# Mutating a nanobody against the UPF0235 protein ENN35_05665

Target, the bacterial UPF0235 protein ENN35_05665: MLHITEKNGGVIFAVRVLPRSSRSEIAGLHGGALKVRITAAPVEGKANEACVACIADFLGVPKSRVEIIAGSTAKNKRLFVAGMTRTQVESRINDL

Starting nanobody (both chains numbered sequentially): EVQLVESGGGLVQAGGSLRLSCVASGITDNLRLMAWYRQPPGNERDWVATILGDVAVYADSVKGRFTVSRDNAKNTLYLQMNSLEPEDTATYYCWDHRRDIWGQGTLVTVSS

Backbone model:
Amino acid sequence: MLHITEKNGGVIFAVRVLPRSSRSEIAGLHGGALKVRITAAPVEGKANEACVACIADFLGVPKSRVEIIAGSTAKNKRLFVAGMTRTQVESRINDL
Amino acid sequence: EVQLVESGGGLVQAGGSLRLSCVASGITDNLRLMAWYRQPPGNERDWVATILGDVAVYADSVKGRFTVSRDNAKNTLYLQMNSLEPEDTATYYCWDHRRDIWGQGTLVTVSS
Repeated sequence: MLHITEKNGGVIFAVRVLPRSSRSEIAGLHGGALKVRITAAPVEGKANEACVACIADFLGVPKSRVEIIAGSTAKNKRLFVAGMTRTQVESRINDL
Repeated sequence: EVQLVESGGGLVQAGGSLRLSCVASGITDNLRLMAWYRQPPGNERDWVATILGDVAVYADSVKGRFTVSRDNAKNTLYLQMNSLEPEDTATYYCWDHRRDIWGQGTLVTVSS
């Protein structure tokens, strides 16, 4: 189950980034975090840019609504997504 | 350290307008995610609006009447409040998400 905090007009949740994958995709849940596969190598901001893009696409929101708020240099990150509710995120997770 | 100082509050008649300012001072890098909250007398703080970069989102009770903007050169966040109602009476606070810090607030009183 994804742990989702609804706060400040958006949602906060954890992701775990799996770099150097064959494709970008949401790869399910593990330990209360959303697994995100990306093709980019884990260098400089490439992994972060790919993670943000993948999450934005999955949630159906523009990239400008997604911010990494913790763990920018780590595989385990916390994201804020503006303008979404817990129920909206849960609905997208249930469709995996 | 960053400090946030709100200003622009005051007494206004219903239907009127006010613009609040929140000036950030100190080491002000990365103010991308900020918010306005308000605390009506005798009540808890309620979320009003959030700005992330240039994207703003609003509570339903203020949509269409309030607008958040910022001037990055002045490290200032604004809240333009139009069509004010007595229910908008509150102390308004700005909040910096990254640092989890609040300003001291500015009081807005809307009379009927």

All structures and binding outcomes here are computer predictions, not measurements.

## 1. Leu33→Gly/Val57→Ile

Leu33→Gly/Val57→Ile was predicted to weaken binding sharply relative to the starting design, which remained the incumbent. In CDR1, Leu33 had rested against target Phe80, while Val57 in CDR2 only grazed the target. The mutant had no reliable pose. Glycine removes a hydrophobic contact, but either mutation could have been responsible.

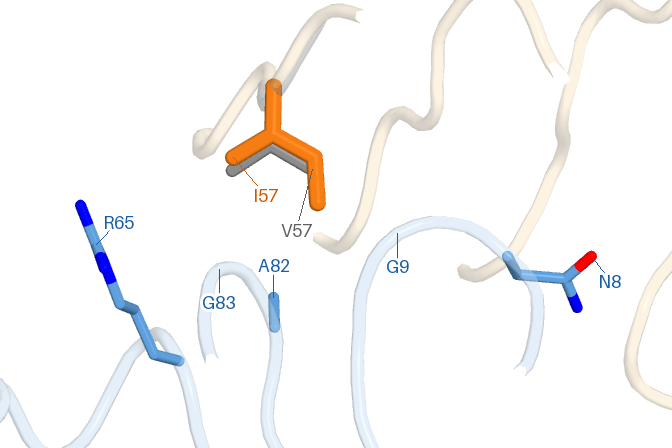
Val57→Ile near target Arg65, Ala82 and Gly83, with the old side chain gray, the new one orange and target residues blue. In every panel, a dashed line is a polar contact in that particular model; a bond that most other predictions lack is treated as absent in the text.

## 2. Leu52→Gly/Val57→Ile

Leu52→Gly/Val57→Ile scored far below the incumbent and could not be placed with confidence. Leu52 in CDR2 had lain against target Arg65 and Glu67, whose side-chain carbons offer nonpolar surface. Glycine cannot cover them, although the accompanying Ile57 left the cause ambiguous.

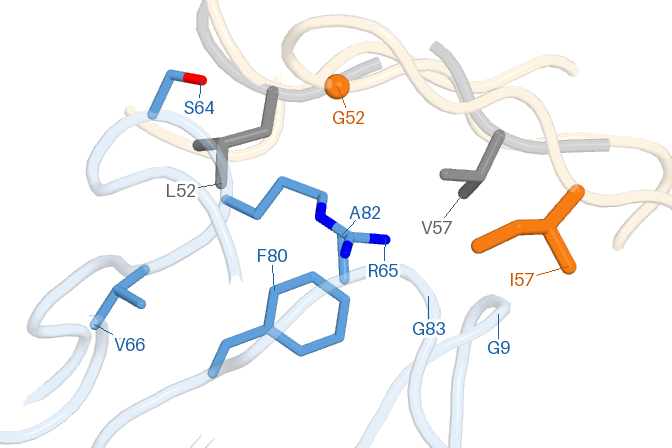
Leu52→Gly/Val57→Ile beside target Arg65, Phe80 and Ala82.

## 3. Arg32→Tyr

On its own, Arg32→Tyr was predicted to be strongly deleterious. Arg32 in CDR1 had packed against target Glu67 and formed a salt bridge with it. Tyrosine has no positive charge to offer, which plausibly explains why no credible pose remained.

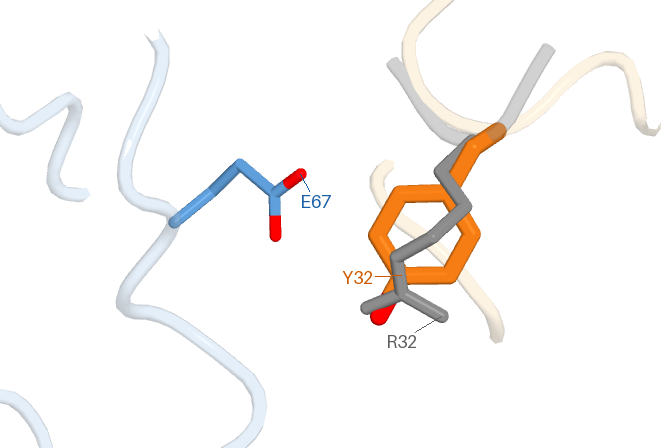
Arg32→Tyr next to target Glu67.

## 4. Leu33→Val

Leu33→Val was predicted to diminish binding greatly, and no dependable pose emerged. Valine is hydrophobic too, but it is shorter and branches closer to the backbone. The contact with target Phe80 probably needed leucine's particular shape.

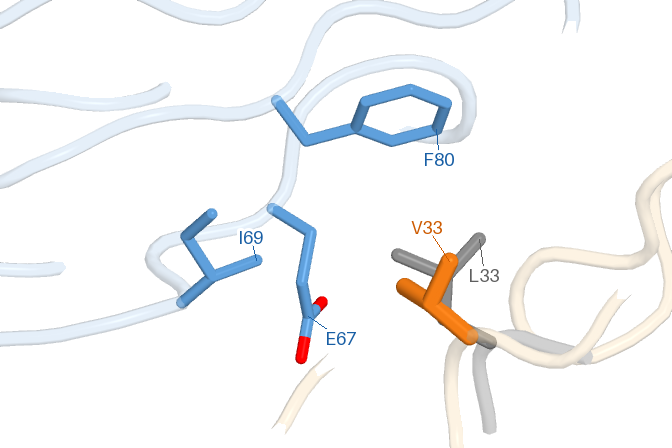
Leu33→Val near target Ile69 and Phe80.

## 5. Leu52→His/Val55→Phe

The Leu52→His/Val55→Phe mutant was predicted to bind far more weakly. Two aliphatic CDR2 residues became rings: Leu52, which had met target Arg65 and Glu67, and Val55, which had met Ser64. Either ring may have fitted poorly, but the pose was too uncertain to tell.

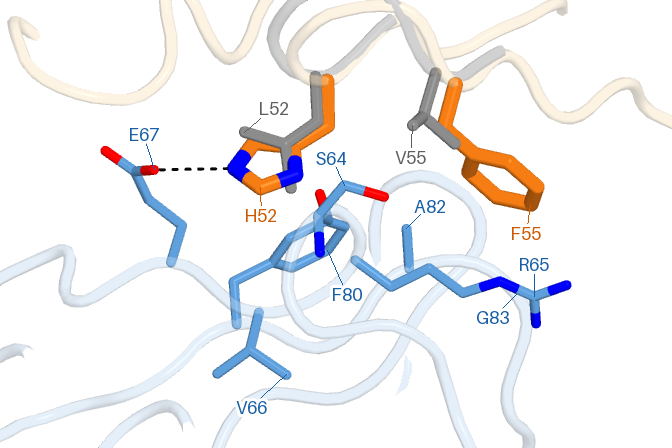
Leu52→His/Val55→Phe alongside target Ser64, Arg65 and Glu67.

## 6. Leu52→Phe

Leu52→Phe alone scored far below the incumbent, again without a trustworthy pose. Since phenylalanine is also nonpolar, the spot against target Arg65 and Glu67 seemed to select for shape as well as hydrophobicity.

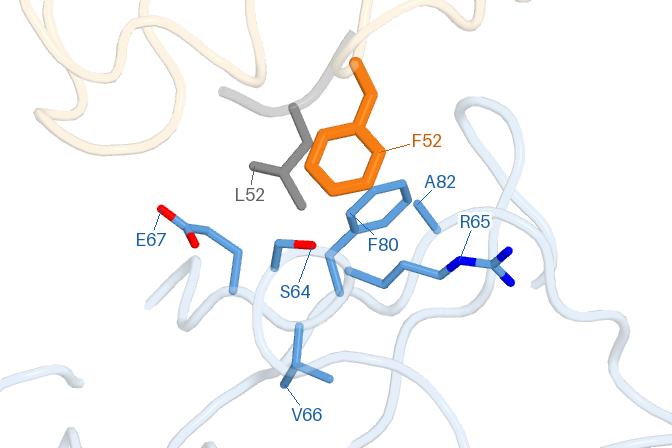
Leu52→Phe by target Arg65, Glu67 and Phe80.

## 7. Arg32→Tyr/Thr50→Tyr

Arg32→Tyr/Thr50→Tyr was predicted to weaken binding severely and gave no convincing pose. Thr50 in CDR2 had hydrogen-bonded to the backbone of target Asn8 and touched Phe80. Tyrosine might crowd that space, but Arg32→Tyr had already produced a large drop by itself.

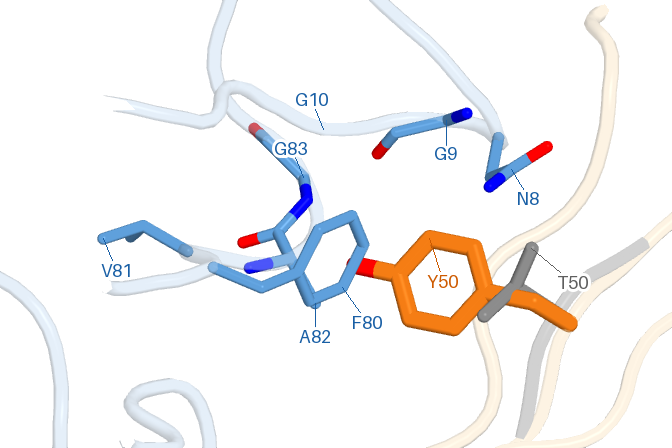
Thr50→Tyr, with the mutant overlaid on the earlier pose, near target Asn8, Gly9 and Phe80.

## 8. Asn30→Gln/Leu52→Ser

A strongly deleterious effect was predicted for Asn30→Gln/Leu52→Ser, whose placement was unresolved. Asn30 in CDR1 had only brushed target Glu67. The likelier cause was therefore the small, polar serine, which is ill suited to Leu52's packing role.

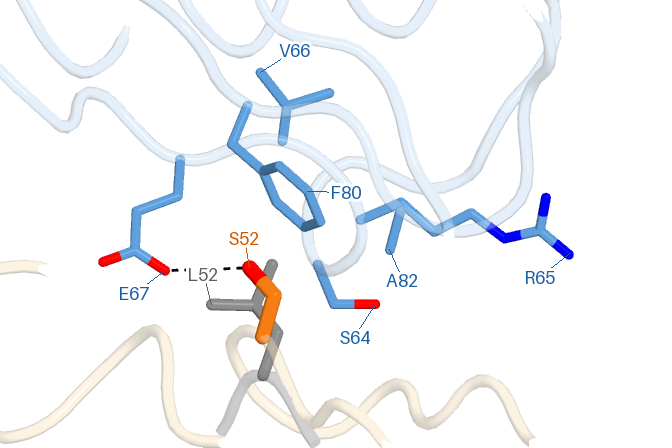
Leu52→Ser near target Arg65 and Glu67.

## 9. Val57→Tyr

Val57→Tyr scored far below the incumbent. Where valine had skimmed target Gly9, Arg65, Ala82 and Gly83, tyrosine packed against the last three. However, binder Thr50 lost target Phe80, and binder Val55 lost target Ser64. The ring may have made its own contacts by displacing its neighbors.

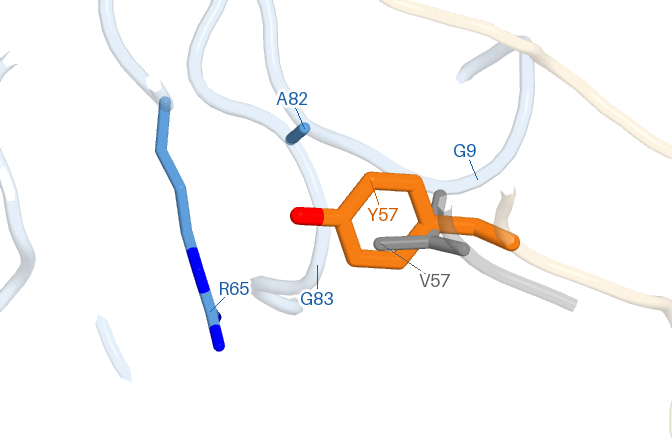
Val57→Tyr among target Gly9, Arg65, Ala82 and Gly83.

## 10. Leu33→Phe/Leu52→Val

Leu33→Phe/Leu52→Val was predicted to bind much more weakly. Phe33 kept target Phe80 and added Ile69, while Val52 kept Glu67 and exchanged Arg65 for Phe80. These contacts did not readily explain so large a drop, though it matched every earlier replacement of either leucine.

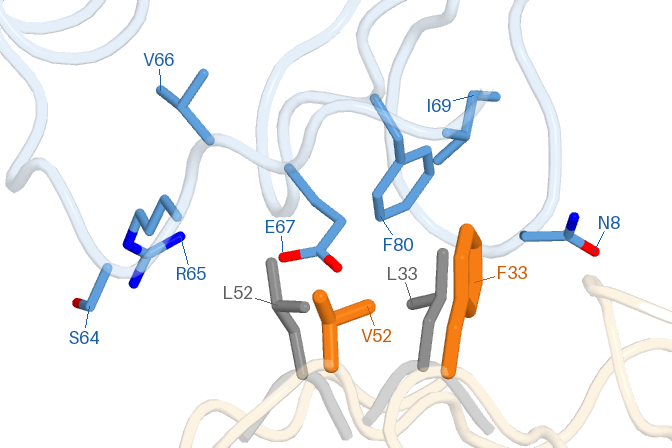
Leu33→Phe/Leu52→Val facing target Arg65, Glu67, Ile69 and Phe80.

## 11. His97→Ile/Arg98→Tyr

His97→Ile/Arg98→Tyr was predicted to strengthen binding and became the incumbent. In CDR3, His97 had leaned on target Ile69, whereas Ile97 leaned on Asn8. Arg98 had made no lasting contact, but Tyr98 packed against target Glu67 and Ile69 and hydrogen-bonded to Glu67 and the Ile68 backbone. A ring with a hydroxyl suits such a mixed polar and nonpolar strand, although the two mutations were not tested separately.

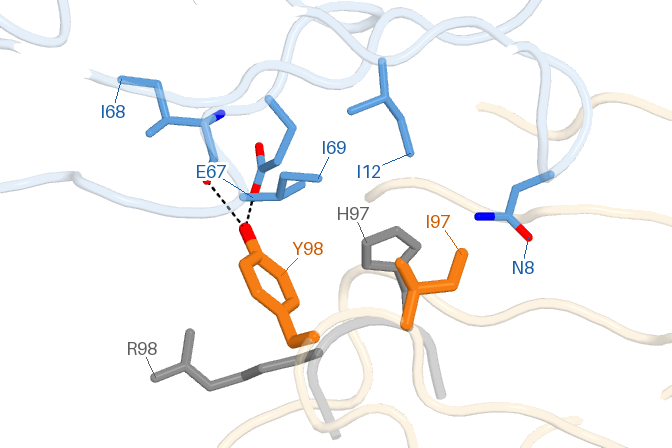
His97→Ile/Arg98→Tyr beside target Asn8, Glu67, Ile68 and Ile69.

## 12. Asn30→Gly/Ile97→Phe

Asn30→Gly/Ile97→Phe was predicted to boost binding further, and both mutations were carried forward. Position 30 had no persistent contact before or after. Phe97 packed on target Ile69 instead of Asn8, while binder Trp95 lost a contact with target Lys7. Pairing an aromatic ring with the hydrophobic Ile69 was a plausible source of the gain, but glycine could also have influenced CDR1.

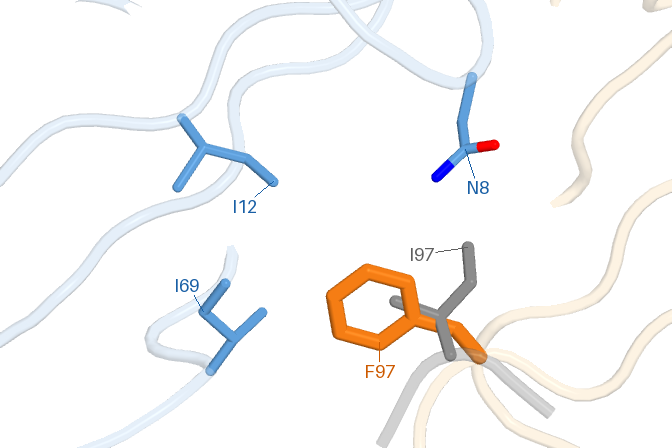
Ile97→Phe near target Asn8, Ile12 and Ile69.

## 13. Arg32→Lys

Arg32→Lys was predicted to diminish binding and was dropped. Lysine retained the salt bridge to target Glu67 and packed against it, so the contacts showed no obvious loss. Charge probably mattered, since tyrosine had fared much worse, but arginine's broad guanidinium group may pair better with a carboxylate.

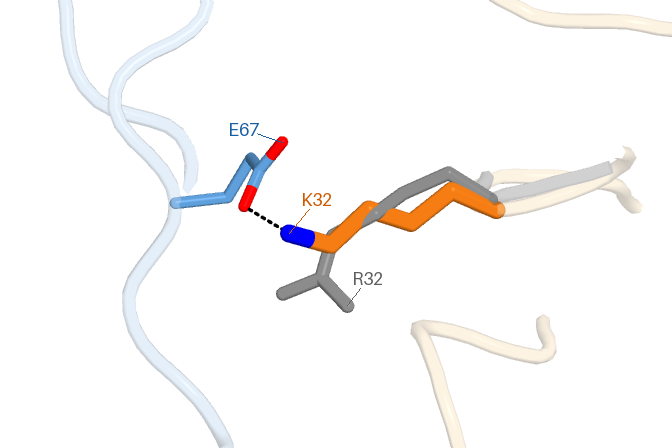
Arg32→Lys opposite target Glu67.

## 14. Asp100→Glu

Asp100→Glu was predicted to be neutral, so the incumbent stayed. Neither acid at this CDR3 position held a contact with the target. Elsewhere, binder Phe97 gained target Asn8 as Trp95 lost it, and Tyr98 recovered its bond to the target's Ile68 backbone, with no clear net effect.

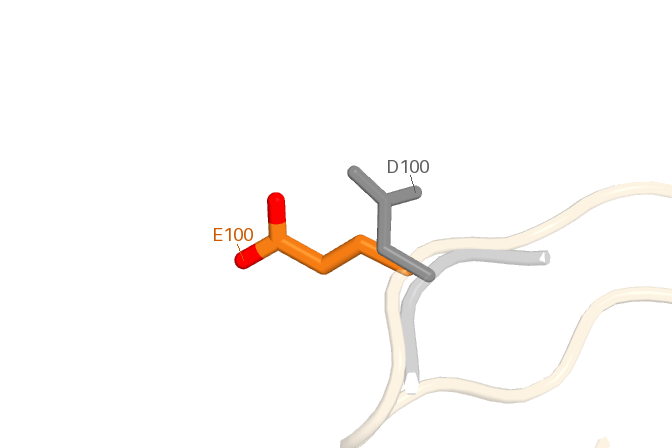
Asp100→Glu, with no target residue close enough to draw.

## 15. Leu33→Lys/Val57→Asn

The Leu33→Lys/Val57→Asn mutant scored far below the incumbent and lacked a reliable pose. Leu33 had packed on target Phe80, and Val57 had by now settled against Ala82 and Gly83. Putting charged or polar groups on these largely nonpolar surfaces was probably costly at one or both sites.

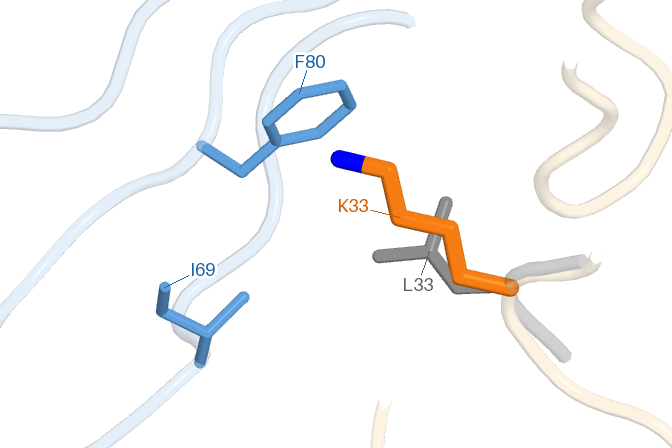
Leu33→Lys, with the mutant overlaid on the earlier pose, near target Ile69 and Phe80.

## 16. Gly30→Asn/Asp54→Glu

Gly30→Asn/Asp54→Glu left predicted binding essentially unchanged and was not kept. Neither position 30 nor position 54 in CDR2 engaged the target steadily, before or after. That Asn30 could return without evident cost suggested, short of proof, that Phe97 had driven the gain in mutant 12.

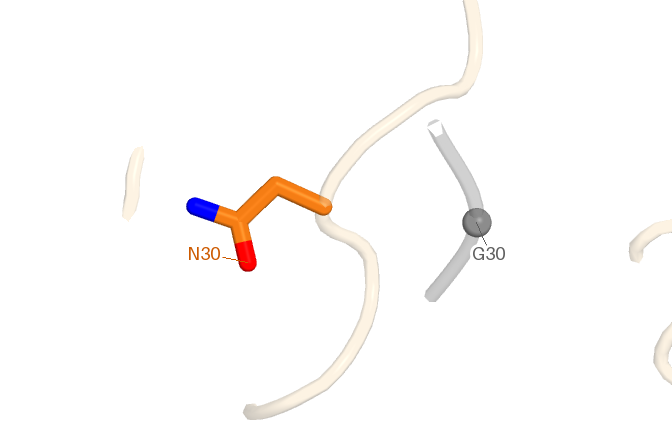
Gly30→Asn, with the old binder overlaid on the new pose and no target residue close enough to draw.

## 17. Thr50→Ser/Tyr98→Val

Thr50→Ser/Tyr98→Val was predicted to weaken binding greatly. Ser50 kept the hydrogen bond to the target's Asn8 backbone but, lacking threonine's methyl, no longer packed on Phe80. Val98 gave up both hydrogen bonding and packing with target Glu67 and only grazed Ile69. New contacts from binder Val55 to target Arg65, and from Phe97 to Asn8 and Phe80, did not compensate. Either truncation could have contributed.

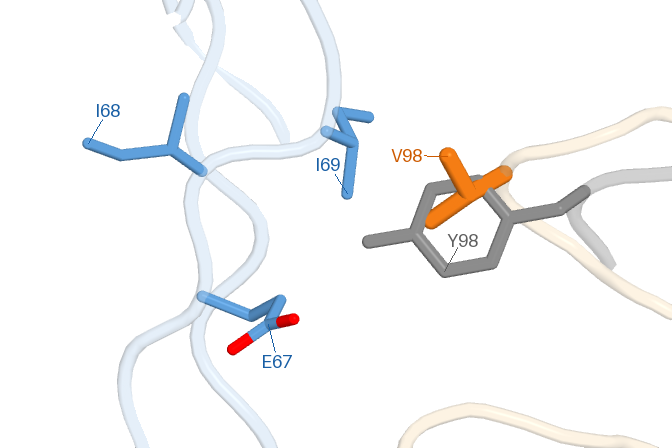
Tyr98→Val beside target Glu67, Ile68 and Ile69.

## 18. Trp95→Ser

Trp95→Ser was predicted to be beneficial and became the incumbent. Trp95 in CDR3 had packed on target Asn8, and serine made no stable contact. However, the binder's framework residues Tyr37 and Trp47 each gained a hydrogen bond to the Asn8 backbone, and Tyr37 also packed against that residue. Removing the bulky indole probably let the target's loop settle closer to the framework.

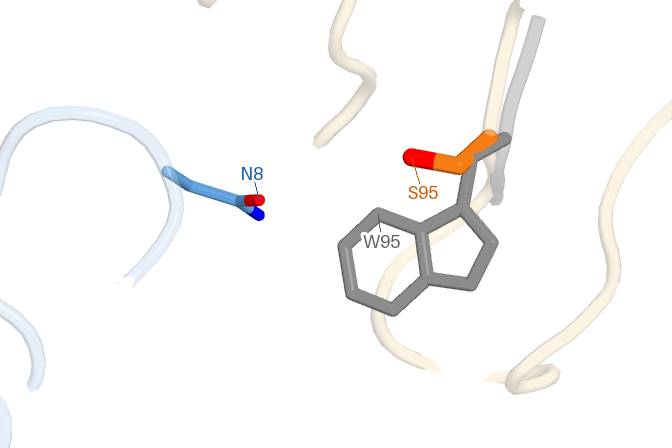
Trp95→Ser next to target Asn8.

## The resulting design and the target's preferences

Mutant 18 was the best overall. It carried Asn30→Gly/Trp95→Ser/His97→Phe/Arg98→Tyr, had a confidently modelled interface and was predicted to bind far more tightly than the starting design.

Final sequence: EVQLVESGGGLVQAGGSLRLSCVASGITDGLRLMAWYRQPPGNERDWVATILGDVAVYADSVKGRFTVSRDNAKNTLYLQMNSLEPEDTATYYCSDFYRDIWGQGTLVTVSS

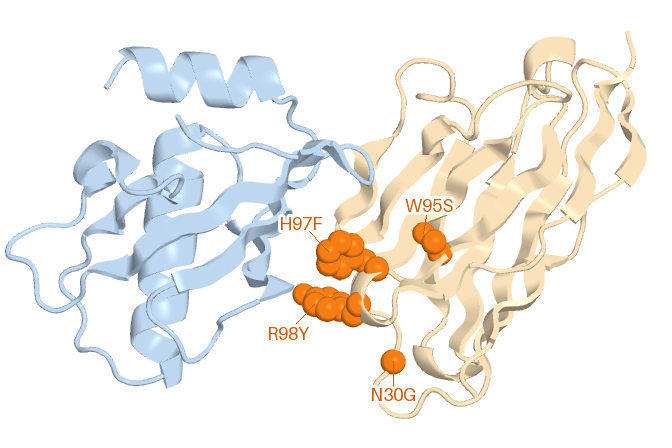
The final complex, with the target pale blue, the binder pale orange and side chains that differ from the start as orange spheres.

The predictions favored leaving room for the target's Asn8 loop. A small residue at binder position 95 went with binder Tyr37, Trp47 and Thr50 all hydrogen-bonding to the Asn8 backbone, while Ala35 packed alongside.

At target Glu67, they favored arginine at binder position 32 for the salt bridge and tyrosine at 98 for hydrogen bonding and packing that extended to Ile69. Phenylalanine at 97 covered target Lys7, Ile12 and Ile69.

The remaining surface appeared to need precisely sized aliphatic side chains: binder Leu33 on target Phe80, Leu52 on Arg65, Glu67 and Phe80, Val55 on Ser64, and Val57 on Ala82 and Gly83. Conservative changes at binder positions 30, 54 and 100 seemed to matter little. The predictions argued against replacing Arg32, even with lysine, against resizing either leucine or making it polar, and against a bulky ring at 57.